# Nanobody variants against a CopC domain-containing protein

The target is a bacterial CopC domain-containing protein, possibly one domain of it. The site is a set of β-strands with neighbouring loops and the C-terminal tail.

Target: MAIRTLFASLSFSASVDQQTGSMSVFDVVDELRVPQLPIHLQSFVISLILEKTSSSEKSGKLFIHLLTPDGKQATVGSGEMQFPAEQRKLKAIFRFGGFPINQFGDHRFVVSWLDKAGVKQGEAILDFSVVQATQVAQGAPQSSGKPEFPN

Starting nanobody: QVQLQESGGGLVQPGSSLRLSCAASGFTFSDYMMHWVRQAPGKGPEWVSSILLDNDFKNYATSVKGRFSISRDNPSKTLYLQMNSLRPEDSAVYYCARGGEYESDSNSDGKGYRGQGTQVTVSS

Modelled complex:
Amino acid sequence: MAIRTLFASLSFSASVDQQTGSMSVFDVVDELRVPQLPIHLQSFVISLILEKTSSSEKSGKLFIHLLTPDGKQATVGSGEMQFPAEQRKLKAIFRFGGFPINQFGDHRFVVSWLDKAGVKQGEAILDFSVVQATQVAQGAPQSSGKPEFPN
Amino acid sequence: QVQLQESGGGLVQPGSSLRLSCAASGFTFSDYMMHWVRQAPGKGPEWVSSILLDNDFKNYATSVKGRFSISRDNPSKTLYLQMNSLRPEDSAVYYCARGGEYESDSNSDGKGYRGQGTQVTVSS
């Protein structure tokens, strides 16, 4: 069975409206700028919209792997994939309540989904980098705003 | 449904060791990263340690690194925190917490949870 990704996002917040079914994604993440490590993110969210291409397959399992800059890979989460009855699309959200970051460099989430037989049906890749914050360069026009982070 | 129950706290002297346990039920324990968080009176929660899905990936707050060791036994659905060289500033209620939640259009594995906690008091 083939399942394709219509949407995948890494962010600090996401929700699905119970009345409309619309997904909202807030503060999409491609880069974390931090002064030092380790840090522990209060919220880190993966949001997905998947579509099945066959009407027969309704369930399986989602896995989330993290590849870190040192080349190691770890499983960081999973969930049961179940398409709603009579729907071709599935909206899913993983919320990491607390996420440790201990390396600078490029990180990759690989979200994969397997059918009941354990056969991989597809994946989505969400890349982000962690960079050490540097001192503010003098001479830039001021911009307002202290940093604010979502919960 | 989801339940986490901490145990192993107590009143001890500085320099002592304690081993905390957390029994998990109502979810597939091996599918989740787990955390230890502590909260002293009048303070906000403080992250102590995290472990990914197996014993190969562990992280510690700088205040406990080298003294505390997190581990898990997936067959028995149990999380552990070995606390050595305890100090008065380690006194707190210690909670284990499941490191995430999944929800979809059709199902949910519940909210992120923590247990009732176990009290650790280090005093001379």
């Amino acid at each position: 069975m083939a399942i394709r990704t219509l949407f995948a996002s890494l962010s600090f917040s996401a929700s699905v409206d119970q009345q409309t079914g619309s997904m909202s994604v807030f503060d999409v993440v491609d880069e974390l700028r931090v002064p030092q490590l380790p840090i522990h993110l209060q919220s880190f969210v993966i949001s997905l919209i998947l579509e099945k291409t066959s009407s027969s397959e309704k369930s399986g399992k989602l896995f989330i792997h993290l590849l870190t800059p040192d080349g190691k890979q770890a499983t960081v989460g999973s969930g049961e994939m179940q398409f709603p009855a009579e729907q071709r699309k599935l909206k899913a959200i993983f919320r990491f309540g607390g996420f440790p970051i201990n390396q600078f460099g490029d990180h990759r989430f690989v979200v994969s989904w397997l059918d009941k037989a354990g056969v991989k049906q597809g994946e989505a890749i969400l890349d982000f980098s962690v960079v050490q914050a540097t001192q503010v360069a003098q001479g830039a026009p001021q911009s307002s705003g202290k940093p604010e982070f979502p919960n | 449904q989801v339940q986490l129950q901490e145990s192993g706290g107590g009143l001890v002297q500085p320099g002592s060791s304690l081993r905390l346990s957390c029994a998990a039920s109502g979810f597939t324990f091996s599918d989740y990263m787990m955390h230890w968080v502590r909260q002293a009176p009048g303070k906000g929660p403080e992250w102590v340690s995290s472990i990914l899905l197996d014993n190969d990936f562990k992280n510690y707050a700088t205040s406990v690194k080298g003294r505390f060791s997190i581990s898990r036994d997936n067959p028995s659905k149990t999380l552990y925190l070995q606390m050595n060289s305890l100090r008065p500033e380690d006194s707190a209620v210690y909670y284990c917490a499941r490191g995430g939640e999944y929800e979809s259009d059709s199902n949910s594995d519940g909210k992120g949870y923590r247990g009732q906690g176990t009290q650790v008091t280090v005093s001379s």

Every structure and binding verdict here comes from computation, not measurement. Numbering is sequential along each chain rather than by an antibody scheme. Each trial mutates the parent sequence, meaning the best design so far.

## Trial 1: E101Y

Glu101 in CDR3 pairs its backbone with target Arg95 and rests against that residue. The tyrosine variant scores below the parent sequence. Both interactions persist, so the contacts do not explain the drop.

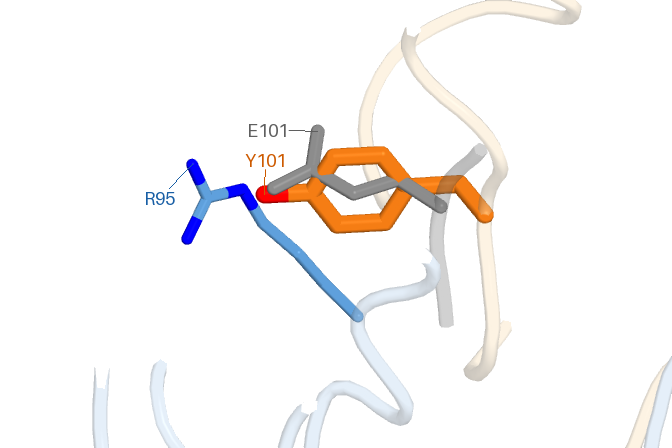
E101Y beside target Arg95, with the old side chain gray, the new one orange and the target blue. Each close-up shows one of several predicted models, with close polar atoms joined by dashes; a bond that most other predictions lack is treated as absent in the text.

## Trial 2: G99N

Gly99 in CDR3 only grazes target Phe96, Gly97 and Gly98. With asparagine, predicted binding is far weaker. No reliable pose emerges, leaving the cause unclear.

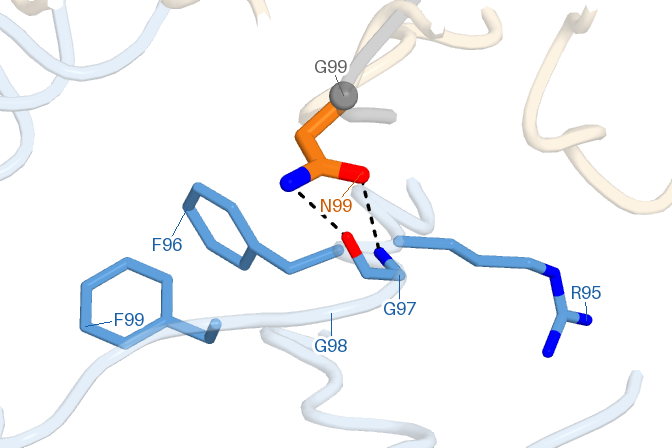
G99N with target Arg95 through Phe99.

## Trial 3: G99V

The same glycine, beside target Phe96 through Gly98, becomes valine. This scores far below the parent sequence. The docking is uncertain; a β-branched residue may restrict the loop unfavorably.

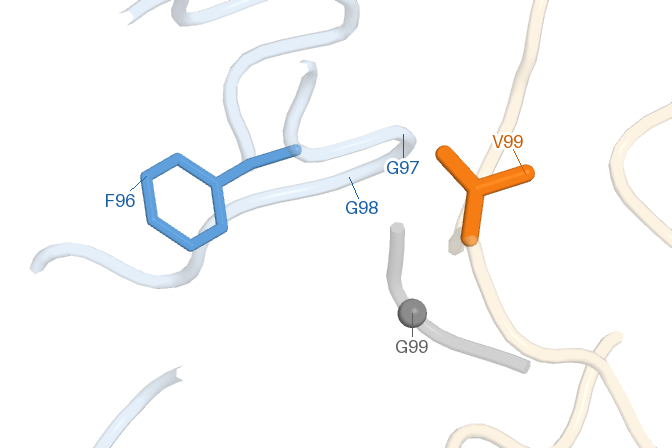
G99V laid onto the earlier pose, with target Phe96, Gly97 and Gly98.

## Trial 4: S106I

Ser106 in CDR3 hydrogen-bonds to the backbone of target Gln82 and lies against Pro84. The variant is predicted to bind more weakly. Isoleucine merely brushes target Val16, and binder Glu101, Ser104 and Asp105 lose some packing. The hydroxyl probably helps seat the loop.

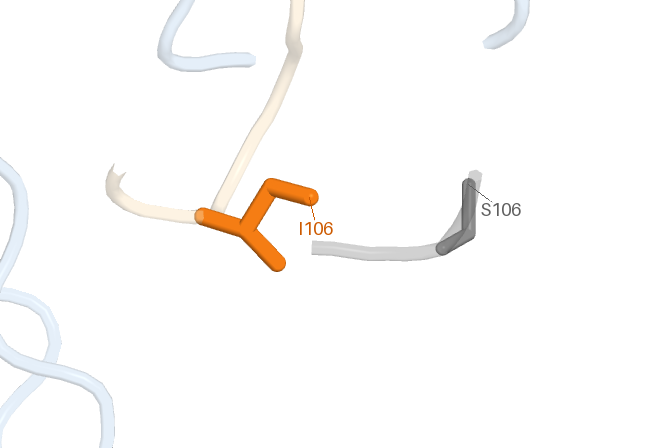
S106I, with the old binder laid onto the new pose.

## Trial 5: D31L/M33F/Y102N

In CDR1, Asp31 forms a salt bridge with target Lys61 and a hydrogen bond to Ser78, while Met33 touches target Phe99. Tyr102 in CDR3 lies across target Leu62, Gly79, Glu80, Ala92 and Phe94. The combination scores far below the parent sequence and cannot be placed with confidence. Losing the tyrosine ring is a plausible cause, though not isolated.

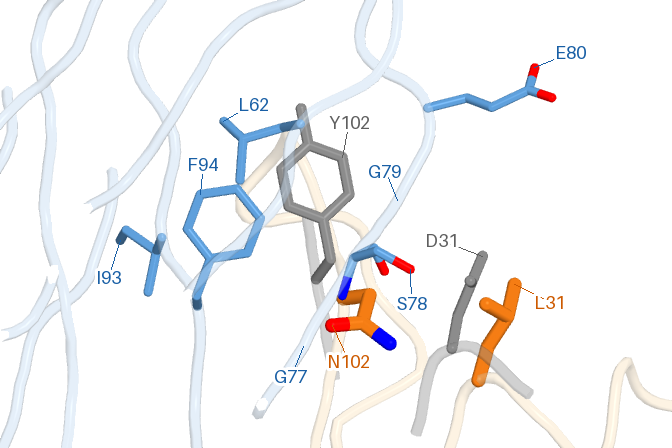
Y102N and D31L, with target residues including Leu62, Ser78, Glu80 and Phe94.

## Trial 6: D31E/L52I/S104K

Binder Asp31 pairs with target Lys61, Leu52 in CDR2 touches target Val76, and Ser104 in CDR3 sits against target Leu90 and Ala92. Predicted binding weakens sharply, with no dependable pose. Lysine may be too long and charged for that nonpolar spot, but either other mutation could contribute.

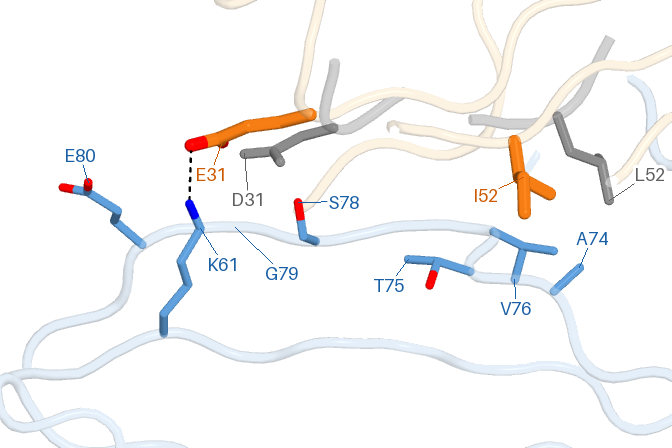
D31E and L52I, with target residues including Lys61, Val76 and Ser78.

## Trial 7: Y32D

Tyr32 in CDR1 makes only glancing contact with target Ser78. Aspartate scores below it, and the pose is uncertain. So slight a contact explains little; perhaps the ring supports the binder's own loops.

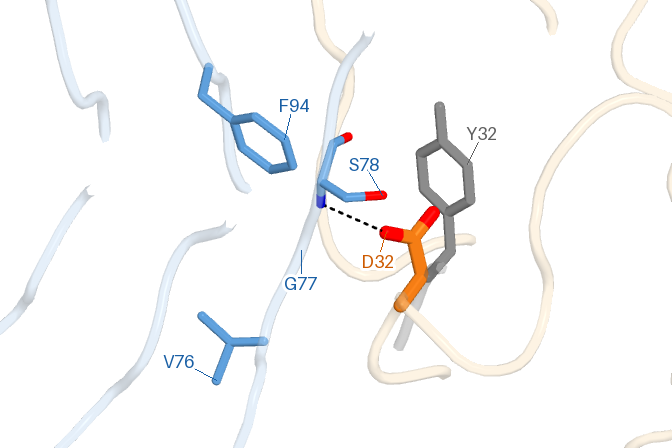
Y32D with target Val76, Gly77, Ser78 and Phe94.

## Trial 8: E101S

Binder Glu101, lying against target Arg95, becomes serine. The variant scores above the parent sequence and replaces it. Backbone pairing with Arg95 survives without the packing, suggesting that the main chain is what matters here. Elsewhere, binder Leu53 reaches target Gly77, while binder Asn107 loses its bond to target Glu80.

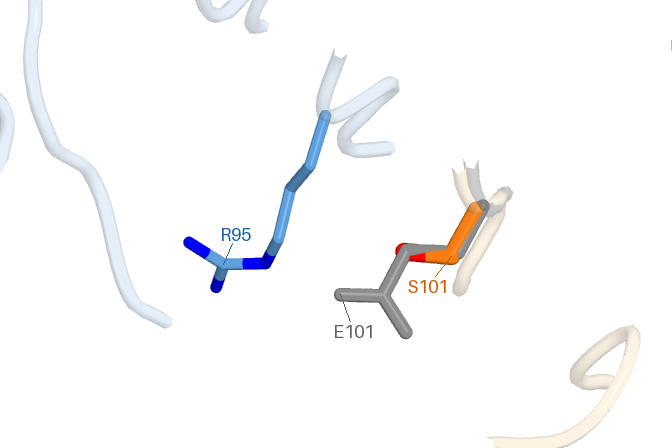
E101S beside target Arg95.

## Trial 9: D105L

Asp105 in CDR3 touches target Pro84, Leu90 and Lys91, bonding to the Lys91 backbone through both main chain and side chain. The leucine variant is predicted to bind much more weakly and has no trustworthy pose. Leucine's side chain cannot hydrogen-bond, which likely removes an anchor.

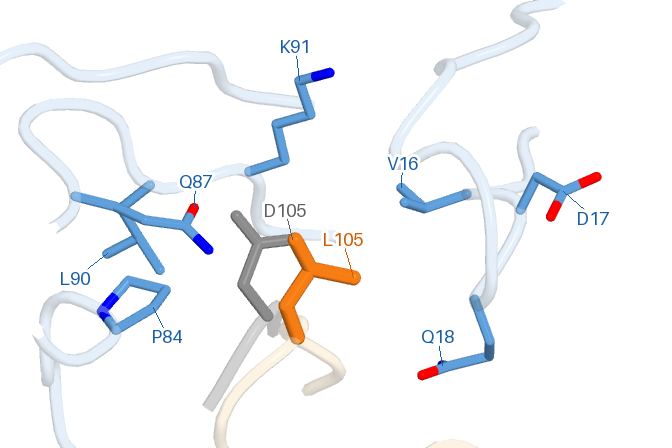
D105L with target residues including Pro84, Leu90 and Lys91.

## Trial 10: L53S

Leu53 in CDR2 covers target Thr75, Val76 and Gly77. Serine scores far above it and is carried forward. Ser53 bonds to the Thr75 backbone through both main chain and hydroxyl, while binder Asp31 switches its backbone pairing from target Ser78 to Gly77. The gain probably reflects better hydrogen bonding along this strand.

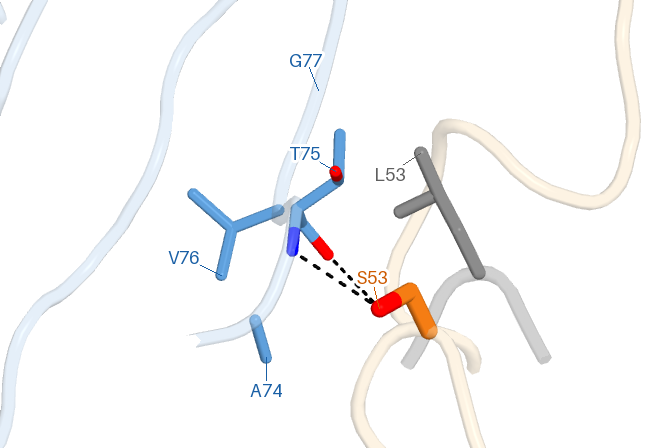
L53S with target Ala74 through Gly77.

## Trial 11: G99L

Binder Gly99 now lightly contacts target Arg95 through Gly98. Leucine there weakens predicted binding. It does pack against target Gly97 and Pro150, but binder Met33 loses backbone pairing with target Val76. Nonpolar bulk seems a poor match for this position.

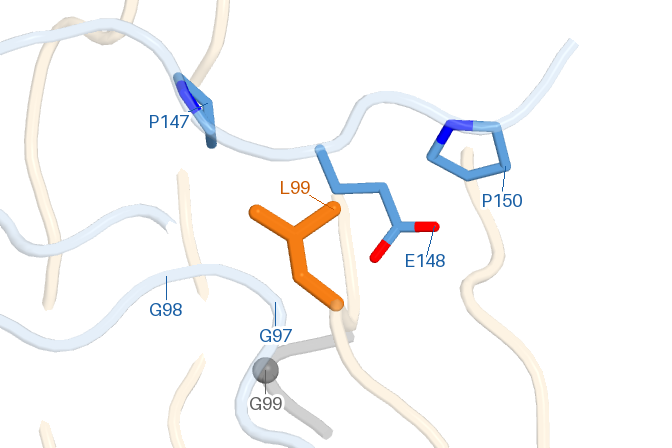
G99L with target Gly97, Gly98, Pro147, Glu148 and Pro150.

## Trial 12: H35Y/S53K/Y102F

His35 in CDR1 skims target His40, Gly98 and Pro100. Binder Ser53 bonds to target Thr75, and binder Tyr102 covers target Gly79, Glu80, Ala92 and Phe94. Together the mutations score far below the parent sequence. The pose shifts: Tyr35 makes only marginal contact, Lys53 has no stable partner, and Phe102 reaches target Ile64 and Met81. Losing the Thr75 bonds may matter, but the effects cannot be separated.

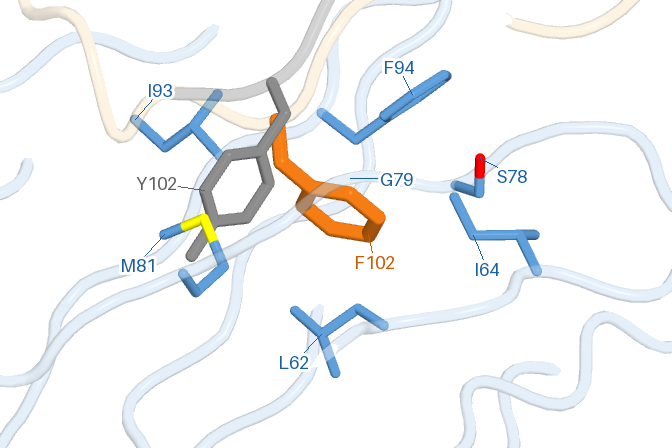
Y102F with target residues including Leu62, Ile64, Met81 and Phe94.

## Trial 13: L52G/S53L/G99D

Binder Leu52 rests on target Ala74 and Val76, Ser53 bonds to target Thr75, and Gly99 grazes target Arg95 through Gly98. This variant is predicted to bind more tightly and becomes the parent sequence.

Asp99 packs against target Phe96 and Gly97 and hydrogen-bonds to the Gly97 and Gly98 backbone, whose amides could suit a carboxylate. The restored Leu53 keeps the backbone pairing with Thr75 and regains its broader packing. Gly52 hardly contacts the target but may make room for binder Met33, now against target Val76. No mutation can be credited alone.

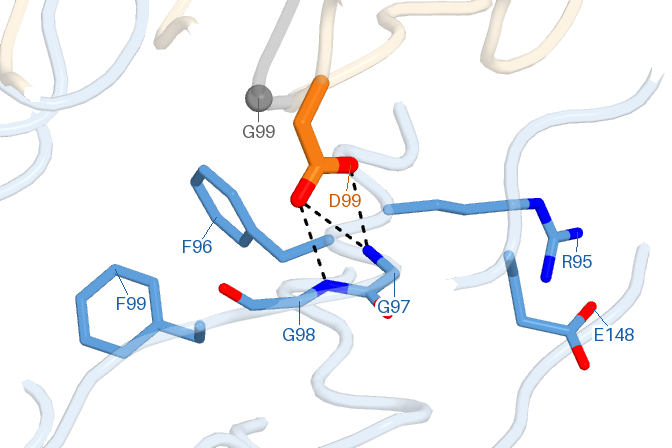
G99D with target Arg95 through Phe99 and Glu148.

## Trial 14: F57Y/D99E/S101D

Phe57 in CDR2 sits among target Leu66, Ala74, Val76, Phe99 and Pro100. Binder Asp99 bonds to target Gly97 and Gly98, and Ser101 to target Arg95. The variant scores about level with the parent sequence, which stays. Tyr57 adds a bond to the Pro100 backbone, Glu99 loses the glycine bonds, and Asp101 keeps the backbone pairing. Gains and losses may cancel.

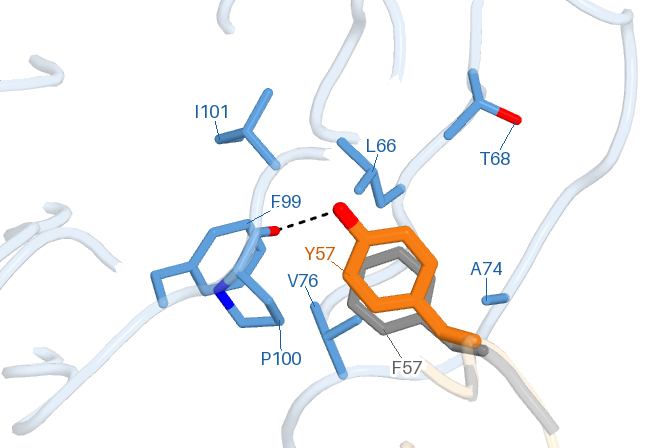
F57Y with target residues including Leu66, Val76, Phe99 and Pro100.

## Trial 15: F57Y/S101W/G112V

Binder Phe57 occupies that hydrophobic patch, Ser101 pairs with target Arg95, and Gly112 in CDR3 just reaches target Phe149 and Pro150. Predicted binding is essentially unchanged, and the mutations are not kept. Tyr57 again bonds to target Pro100, Trp101 leans on Arg95, and Val112 packs against the tail. The contacts do not show why these additions bring no net gain.

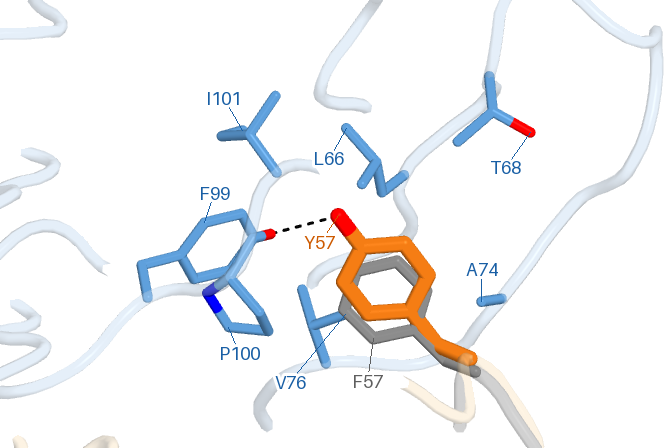
F57Y with target residues including Leu66, Ala74, Phe99 and Pro100.

## Trial 16: D31L

Binder Asp31 holds its salt bridge to target Lys61 and its bond to Ser78. Leucine scores about the same, so aspartate stays. Leu31 touches target Phe63 and bonds to Ser78 through its backbone, perhaps offsetting the lost charge pair.

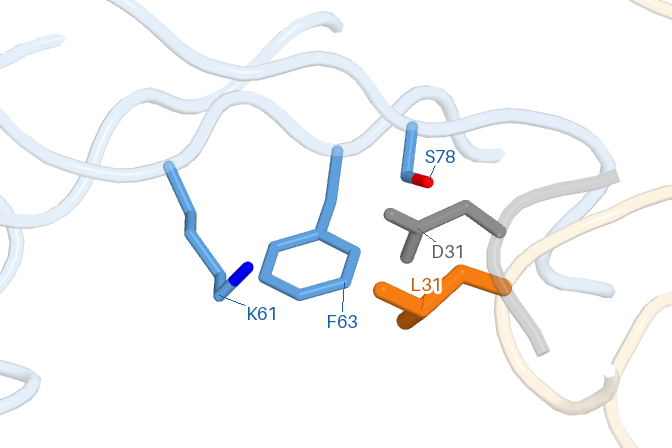
D31L with target Lys61, Phe63 and Ser78.

## Trial 17: D31H/A97I/N107M

Binder Asp31 engages target Lys61 and Ser78. In CDR3, Ala97 touches target Phe149 and Asn107 bonds to the backbone of target Glu80. Predicted binding hardly moves, and the parent sequence stands. His31 contacts Ser78, Ile97 stays on Phe149, and Met107 trades the bond for packing, suggesting tolerant positions.

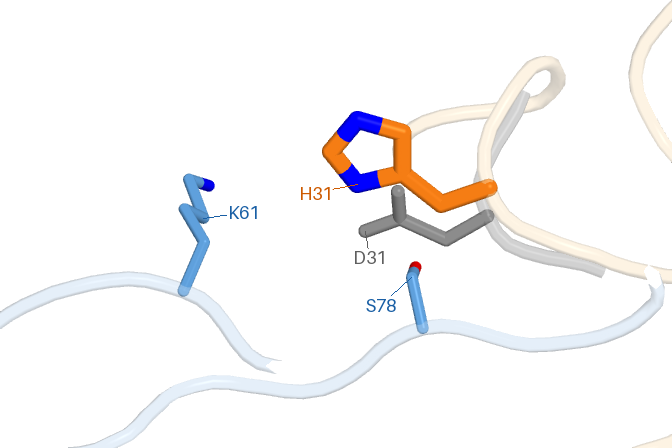
D31H with target Lys61 and Ser78.

## What the target wants from a binder

The best design comes from trial 13. It differs from the start by L52G/G99D/E101S, scores far above it, and has a confidently predicted interface.

Final nanobody: QVQLQESGGGLVQPGSSLRLSCAASGFTFSDYMMHWVRQAPGKGPEWVSSIGLDNDFKNYATSVKGRFSISRDNPSKTLYLQMNSLRPEDSAVYYCARDGSYESDSNSDGKGYRGQGTQVTVSS

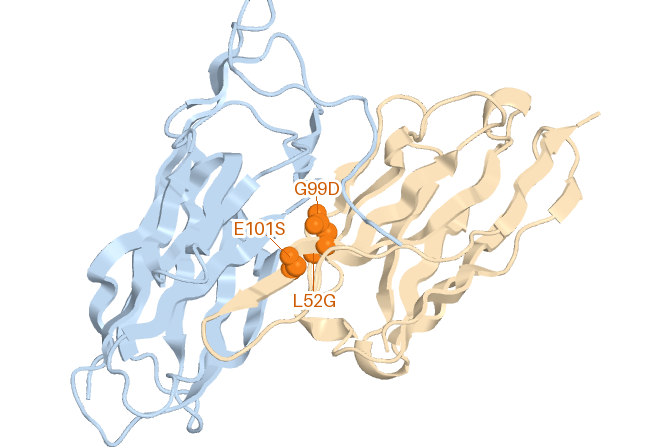
The final complex, target pale blue and binder pale orange, with side chains that differ from the start as orange spheres.

The predictions favor backbone pairing with the target's strands: CDR3 along Lys91, Ile93 and Arg95, and CDR2 at Thr75. Binder position 53 achieves this with serine, or with leucine in the design carrying Gly52 and Asp99.

In CDR3, they favor serine at 101 and short hydrogen-bonding side chains at Asp105 and Ser106. Asp99 fits that pattern, though it is tested only in combination, and Glu103, never varied, forms a salt bridge with target Arg95. Binder Met33, Phe57 and Tyr102 supply the main nonpolar and aromatic packing, while position 31 appears not to need its charge.

The predictions disfavor asparagine, valine or leucine at 99, tyrosine at 101, aspartate at 32, and aliphatic replacements at 105 or 106. Both combinations that replace Tyr102 score far lower, so that residue is safest kept.